Student: One residue stands out at this site on a bacterial acyltransferase: a loop phenylalanine flanked by glycines. How does our 72-residue minibinder meet that region?

The target sequence is: MIGENCFLDGFGGLTIGRDVLIAHNASLISEDHGFASRRVPIRRQAKTTAPIVIEDDVWIGCGARILKGVTVGRGAIVGAGSVVTTDVAPYSIVGGVPARVIEMRPDDTTAETEPGHRGAAGSD

The starting binder is: MNQIRITLDDGTVVVARKELDDDGRYRLTISVNGKVVAVVEDADLDEAQRRFEESYQHRFPDFYAFVLAFLA

Predicted structure:
């Protein structure tokens, strides 16, 4: 599902997997301008591109910005309003500007509902 | 070339492309599971986008937001 007012820029390539939720006002931007020369206005410097990959079961919070070359790993959550400049590990929760890991999603095996009873012999 | 690939929840793969051909014309395409299902060509990108919306906006109700993001 992709919410309203999203901006998806595929000039560097953009791939979105299954079961992805992209909340409204998110921007996925697979390009930017070069800025190495101080003698040329930035708007006249060539664009650089790098692919964005959103893996399966990812939640992109509203107003989040994903920048070029970022892979958001399977099952990750990107907090609302975050700016993601580097890869996001699978099942991590990141937030802020720049985005940093806040915590990991709970492991299903640690969410047992029977205290003091491990899930059957051989459970992880 | 601007290309966006999305996999829908049912596993359907949709690819949206904006490209400039050798004749200086813009081509906007949607393919579904590798089959082209929508094409618009125009020498003026803004007109191509407008014609795409006019002709196809109601054909893709399950991924309309994706189509809008493609046209942005």

Tutor: All structures and binding outcomes here are computational estimates, and none has been measured. That phenylalanine is the target's Phe11, and binder Asn2 rests against it. The binder's first strand pairs through backbone hydrogen bonds with target Gly10, Leu14 and Ile16, while its second helix covers target Ile2 and Leu8. Each round is compared with the best design so far, the parent sequence.

Student: What happens with I6L/T7S, in the first strand?

Tutor: Predicted binding is about unchanged, so the parent sequence stays. Leucine lies against target Ile16 as isoleucine does. Serine keeps threonine's backbone bond to Ile16 and its contacts with target Gly17 and Arg18. Binder Gln3 adds a backbone bond to target Leu14, without evident benefit.

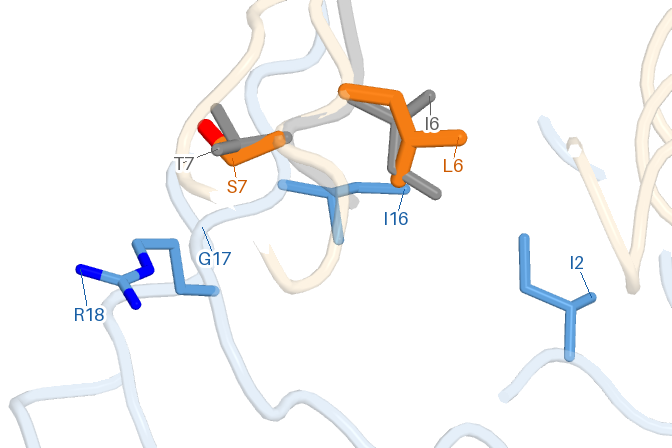
I6L/T7S near target Ile16, Gly17 and Arg18, with old side chains gray, new ones orange and target residues blue. Each close-up shows one of several predicted models, with close polar atoms joined by dashes; the discussion ignores those that don't recur across predictions.

Student: And I4L/D9M, in that strand and the following loop?

Tutor: The pair is predicted to destabilize the complex greatly and is dropped. In the parent sequence, binder Ile4 touches target Leu8 and Leu14, and binder Asp9 hydrogen-bonds with target Arg18 and Asp19, despite sharing the latter's charge. The variant cannot be placed reliably, so its contacts and the culprit are unknown.

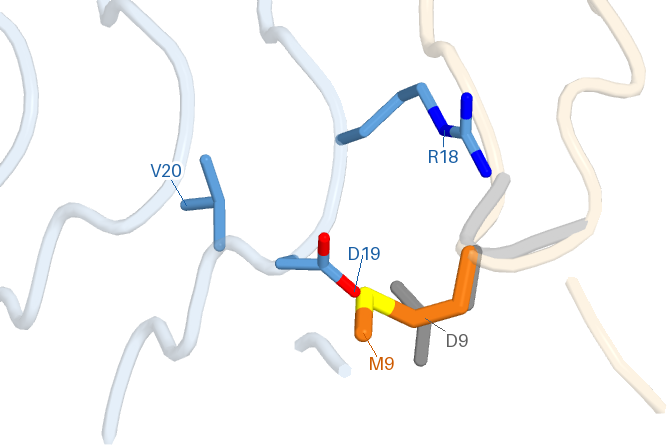
D9M laid onto the earlier pose, beside target Arg18, Asp19 and Val20.

Student: What about I4V/F66Y, in the first strand and second helix?

Tutor: This is predicted to strengthen binding greatly and becomes the parent sequence. The shorter valine keeps target Leu14 but releases Leu8. Phe66 touches only target Ile2, whereas tyrosine also reaches Met1 and Ile16 and hydrogen-bonds to Met1's backbone. Binder Asn2, Gln3 and Ala69 gain bonds to the backbones of target Phe11, Leu14 and Leu8, respectively. The binder may be seating more snugly, though neither edit can be credited alone.

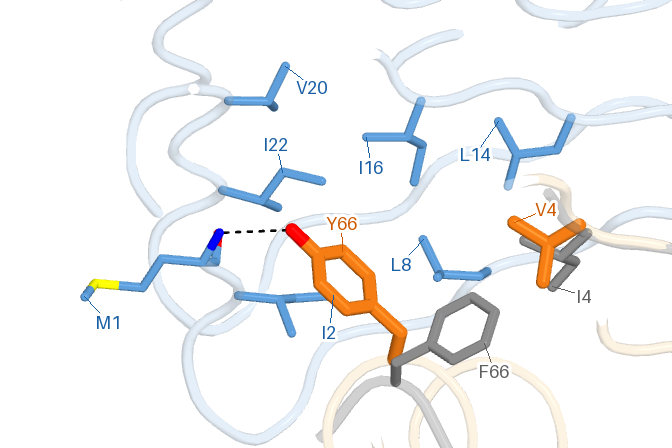
I4V/F66Y among target Met1, Ile2, Leu8, Leu14 and Ile16.

Student: How does R5T/Y64F fare, in the same strand and helix?

Tutor: It underperforms badly in silico and is set aside. Threonine preserves arginine's backbone bonds to target Leu14 and Ile16 and its contact with Thr15. Neither ring at binder position 64 holds a steady target contact. Binder Asn2 slips off target Gly10 and Tyr66 packs less against Met1, but these shifts hardly explain so large a loss.

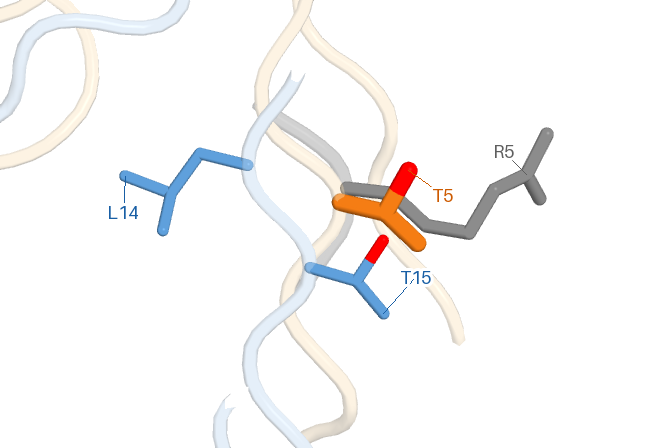
R5T beside target Leu14 and Thr15.

Student: Suppose we take V4I/F70Y, with the second edit late in the second helix?

Tutor: Binding is predicted to weaken sharply, and neither edit is kept. Isoleucine adds target Leu8 and Gly10 to its Leu14 contact, and tyrosine presses on Gly10, which Phe70 only grazes. Binder Met1 gains a backbone bond to target Gly13, but Asn2 and Tyr66 lose their bonds to target Phe11 and Met1. Added bulk around Gly10 may displace useful contacts.

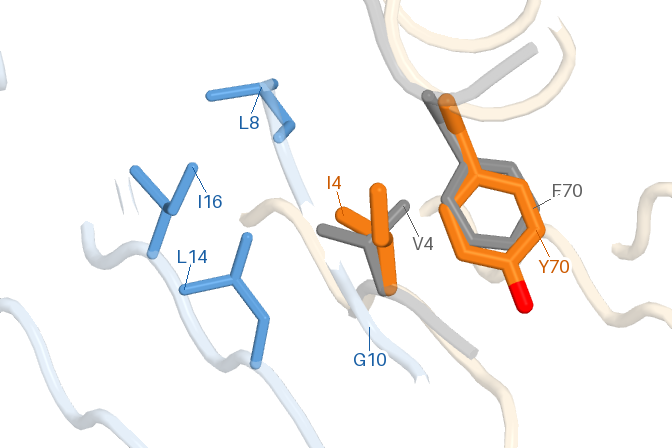
V4I/F70Y near target Leu8, Gly10 and Leu14.

Student: And the strand neighbours V4I/R5L?

Tutor: They perform about level with the parent sequence in silico, so it stays. Here isoleucine contacts just target Leu14, as valine does. Leucine gives up target Thr15 but retains the backbone bonds to Leu14 and Ile16. That suggests position 5 contributes mainly through its main chain.

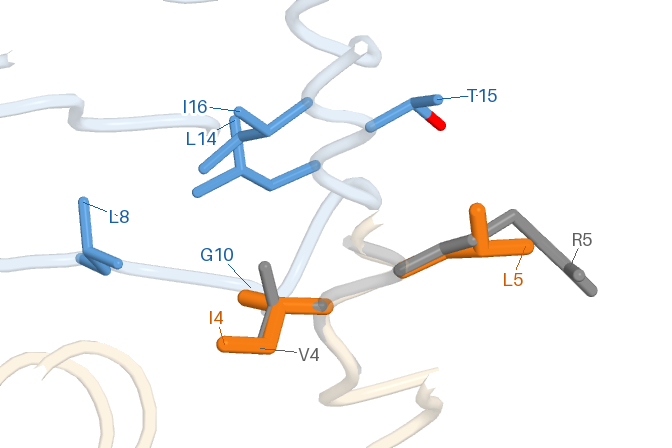
V4I/R5L beside target Leu14, Thr15 and Ile16.

Student: What does M1L/Q3I do at the binder's N-terminus?

Tutor: Predicted stability hardly moves, and the edits are not retained. Leucine, like methionine, only brushes the target's Phe11 loop, while binder Arg5 loses target Thr15. Isoleucine maintains glutamine's bonds to target Gly10 and Leu14. These use backbone atoms, which probably explains why such different side chains both serve.

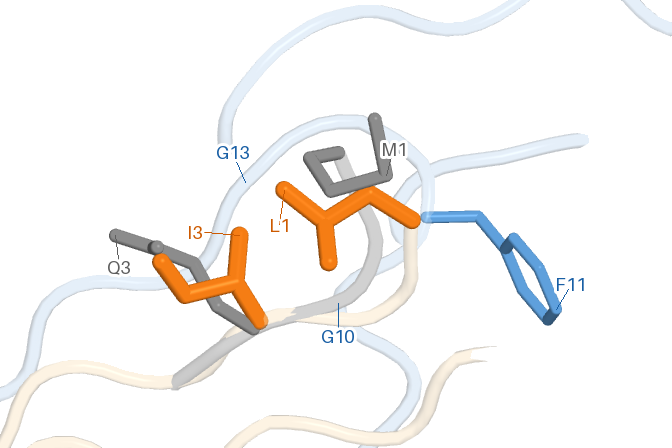
M1L/Q3I near target Gly10, Phe11 and Gly13.

Student: Where does T7E/A65V leave us, in the first strand and second helix?

Tutor: It is predicted to destabilize the complex substantially, so the parent sequence stands. Glutamate keeps threonine's contacts and adds a salt bridge to target Arg18. Valine, like alanine, merely skims target Ile2, and now Gly3 too. However, binder Gln3 loses its bond to target Leu14, Arg5 leaves Thr15, and Tyr66 packs less against Met1. An exposed salt bridge competes with water and may not repay looser strand pairing.

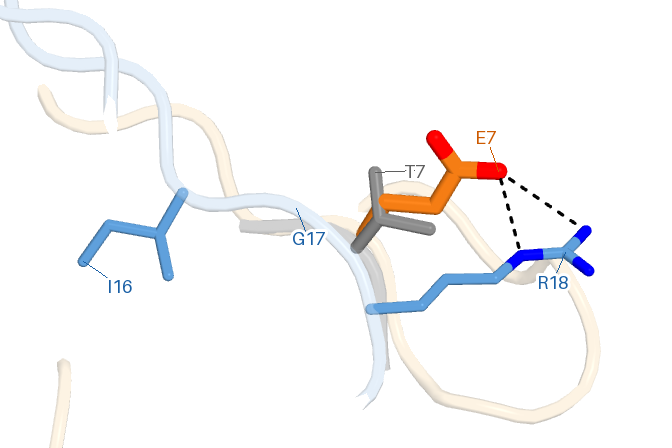
T7E beside target Ile16, Gly17 and Arg18.

Student: How about N2H/A69Y, in the opening loop and second helix?

Tutor: A steep weakening of binding is predicted, and the pair is discarded. No dependable pose emerges. In the parent sequence, binder Asn2 fits against target Gly10 and Phe11, while Ala69 touches target Cys6 and Leu8 and shares a backbone bond with Leu8. Such a close approach plausibly leaves no room for tyrosine, though histidine could also be responsible.

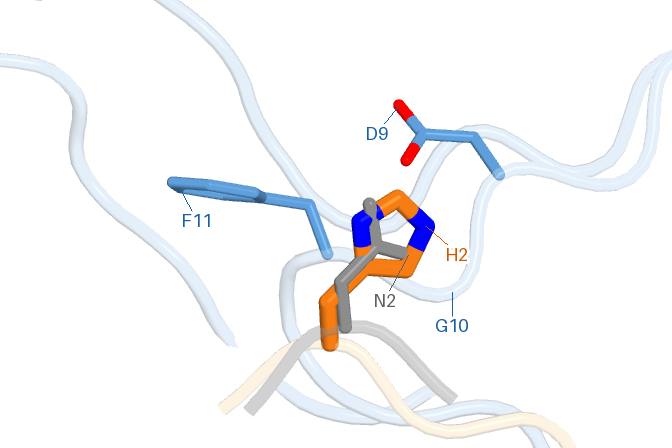
N2H near target Asp9, Gly10 and Phe11.

Student: And I6W/T7E, both in the first strand?

Tutor: That variant falls far short in silico and is dropped, with its placement uncertain. Binder Ile6 and Thr7 normally hold the target's Ile16 to Arg18 stretch. Tryptophan may be too bulky where leucine fits, but glutamate appears in another losing pair, so the blame cannot be assigned.

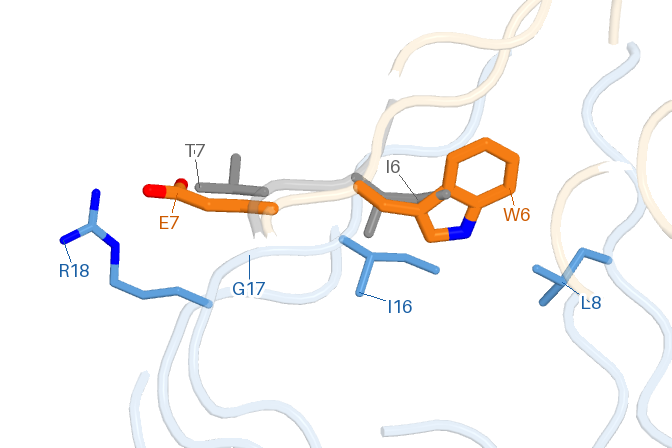
I6W/T7E laid onto the earlier pose, near target Leu8, Ile16, Gly17 and Arg18.

Student: What if R5T joins first-helix edits, as R5T/E53Y/H58P?

Tutor: The trio is predicted to weaken binding severely and is not kept. Threonine preserves arginine's contacts, and positions 53 and 58 have no lasting target contact before or after. Binder Phe70 settles onto target Gly10, but Tyr66 loses target Met1 and Ile16. Proline disrupts helical hydrogen bonding, so a distortion passed through the binder is one possible cause.

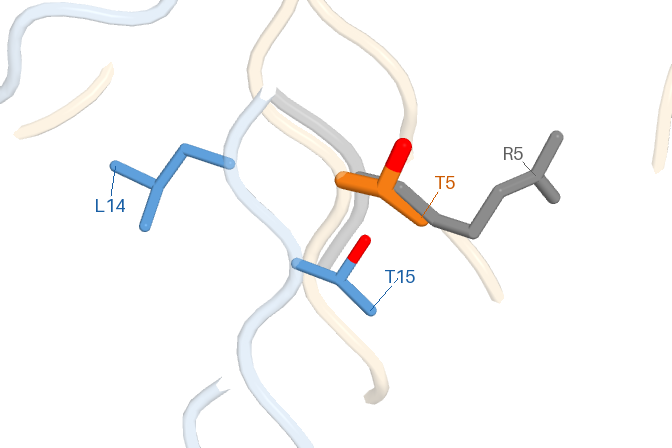
R5T next to target Leu14 and Thr15.

Student: What comes of N2S/L8F, at opposite ends of the first strand?

Tutor: The complex is predicted to be much less stable, with no trustworthy arrangement, so the parent sequence remains. The shorter serine might fail to reproduce Asn2's bond to target Phe11. Binder Leu8 scarcely reaches target Arg18, so a ring there might instead disturb the binder's own packing.

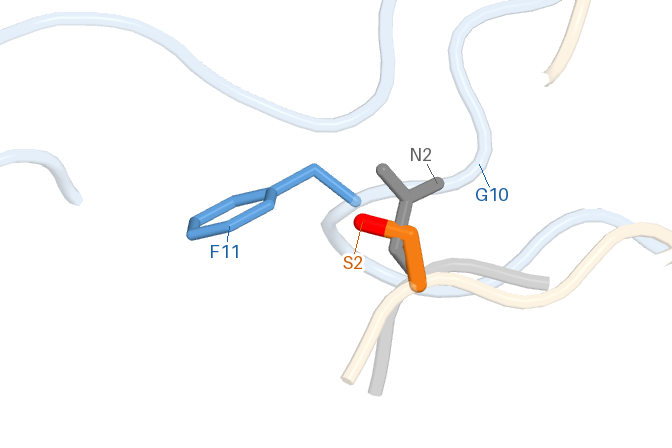
N2S beside target Gly10 and Phe11.

Student: And L8Y/Y66F, in the first strand and second helix?

Tutor: It underperforms heavily in silico and is rejected. Phenylalanine lacks the hydroxyl available to binder Tyr66 for bonding to target Met1, and position 8, at the fringe near target Arg18, again receives a ring. The model finds no convincing pose, leaving either explanation open.

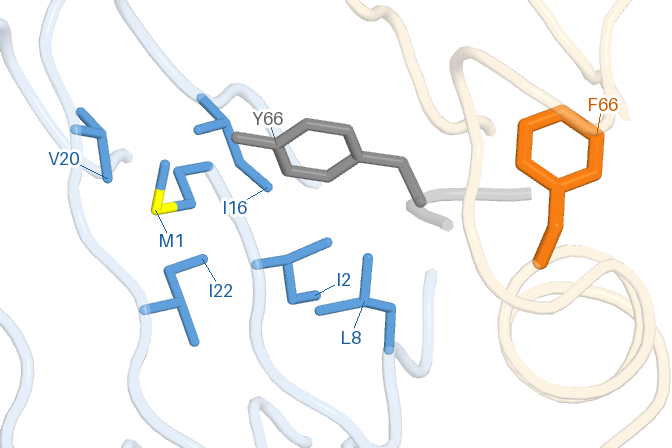
Y66F laid onto the earlier pose, among target Met1, Ile2 and Ile16.

Student: What about K35R/L68R/A72Q, in the fourth strand, second helix and tail?

Tutor: These are predicted to stabilize the complex, and all three enter the parent sequence. Ala72 only brushes target Cys6 and Phe7, whereas the longer glutamine lies against Phe7. Positions 35 and 68 make no steady target contact either way, and binder Arg5 loses target Thr15. Covering Phe7 is the most visible explanation, but the arginines may contribute indirectly.

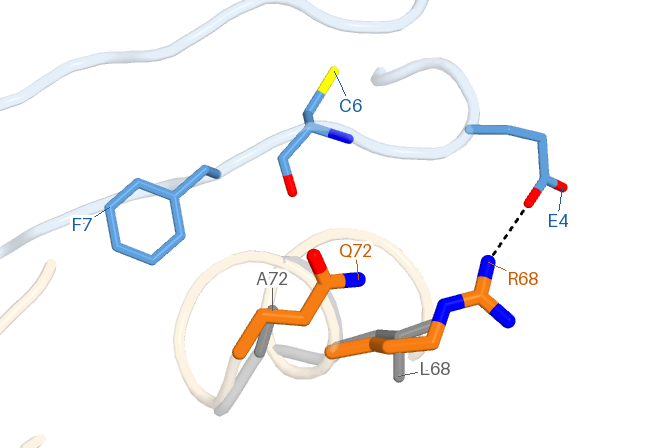
L68R/A72Q near target Glu4, Cys6 and Phe7.

Student: How does V4I/Y66F, restoring two starting residues, compare?

Tutor: It is predicted to weaken binding greatly, so Val4 and Tyr66 stay. Isoleucine regains target Leu8 alongside Leu14, while phenylalanine keeps Ile2 but loses Ile16. New contacts from binder Asp62 to target Met1 and Ile2 do not compensate. Since V4I is tolerated alongside R5L, losing tyrosine is the likelier cause. Its reach to Ile16 may matter more than its Met1 bond, which this parent sequence no longer steadily shows.

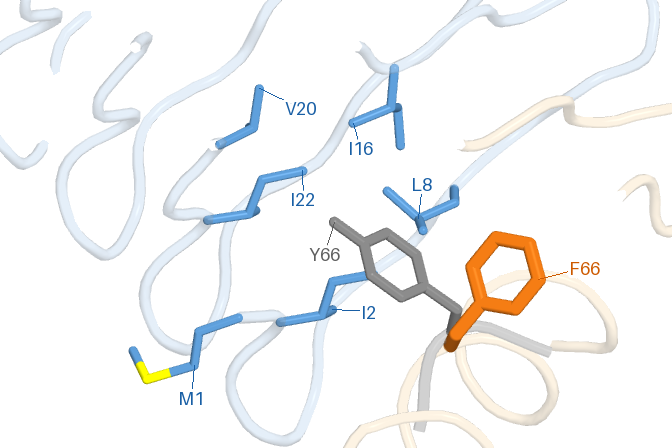
Y66F among target Met1, Ile2, Leu8 and Ile16.

Student: And R5T/R25D/A65P, spanning the first strand, third strand and second helix?

Tutor: Predicted binding is essentially level, and the parent sequence is retained. Threonine keeps the backbone bonds to target Leu14 and Ile16. Position 25 remains out of steady contact, and proline at 65 grazes target Ile2 just as alanine does. So proline's effect appears to depend on where it sits.

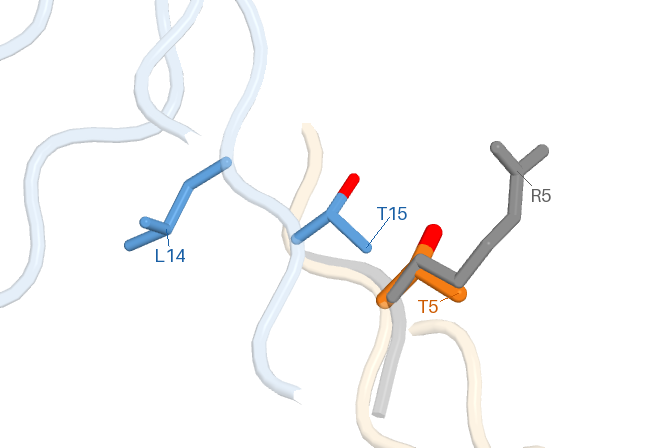
R5T alongside target Leu14 and Thr15.

Student: What about R5T/D21T, in the first and second strands?

Tutor: It neither outperforms nor underperforms appreciably in silico, so it is not adopted. Position 5 again keeps its backbone bonds, and neither residue at 21 engages the target steadily. The earlier losses involving R5T may therefore stem from its companion edits, although the parent sequence also differs.

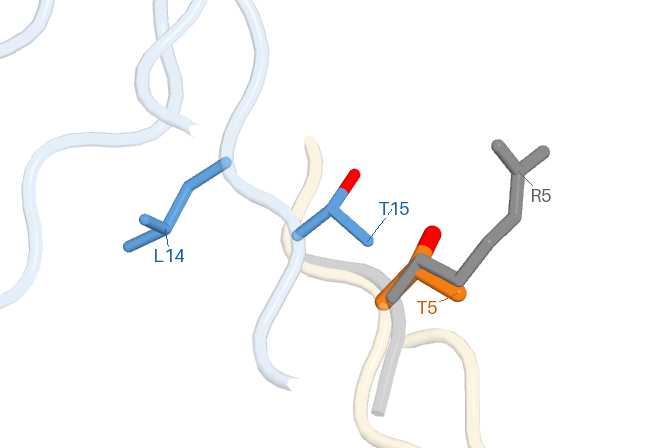
R5T close to target Leu14 and Thr15.

Student: Which design is best overall?

Tutor: The one carrying I4V/K35R/F66Y/L68R/A72Q. It far outperforms the start in silico, and its interface is confidently predicted.

Its sequence is: MNQVRITLDDGTVVVARKELDDDGRYRLTISVNGRVVAVVEDADLDEAQRRFEESYQHRFPDFYAYVRAFLQ

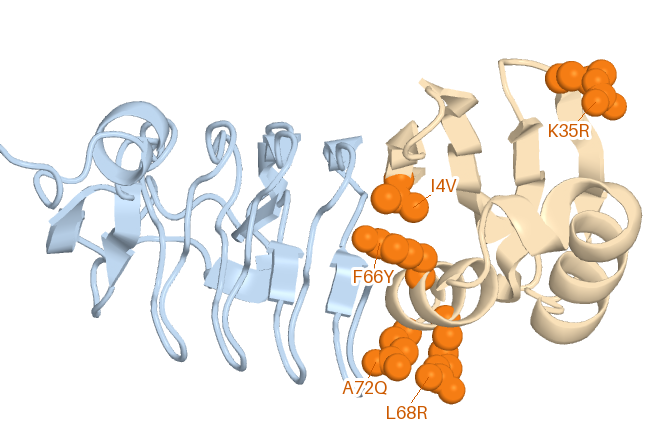
The final complex, with the target pale blue, the binder pale orange and side chains that differ from the start as orange spheres.

Student: So what does this target want from a binder?

Tutor: The predictions favor a strand whose positions 3, 5 and 7 pair with the backbone of target Gly10, Leu14 and Ile16. These tolerate some variety: glutamine or isoleucine at 3, arginine, leucine or sometimes threonine at 5, and threonine or serine at 7. Between them, modest aliphatic side chains suit the greasy surface, with valine at 4 against target Leu14 and isoleucine or leucine at 6 against Ile16.

Around that strand, they favor binder Asn2 at target Phe11, Tyr66 spanning target Ile2 and Ile16, a small Ala69 close to target Cys6 and Leu8, and Gln72 over target Phe7.

They disfavor variants that replace Asn2 or Tyr66, put rings at 6, 8 or 69, crowd target Gly10, introduce proline at 58, or place glutamate at 7, even when it pairs with target Arg18. Each warning comes from combined edits, so treat it as a lead to test singly.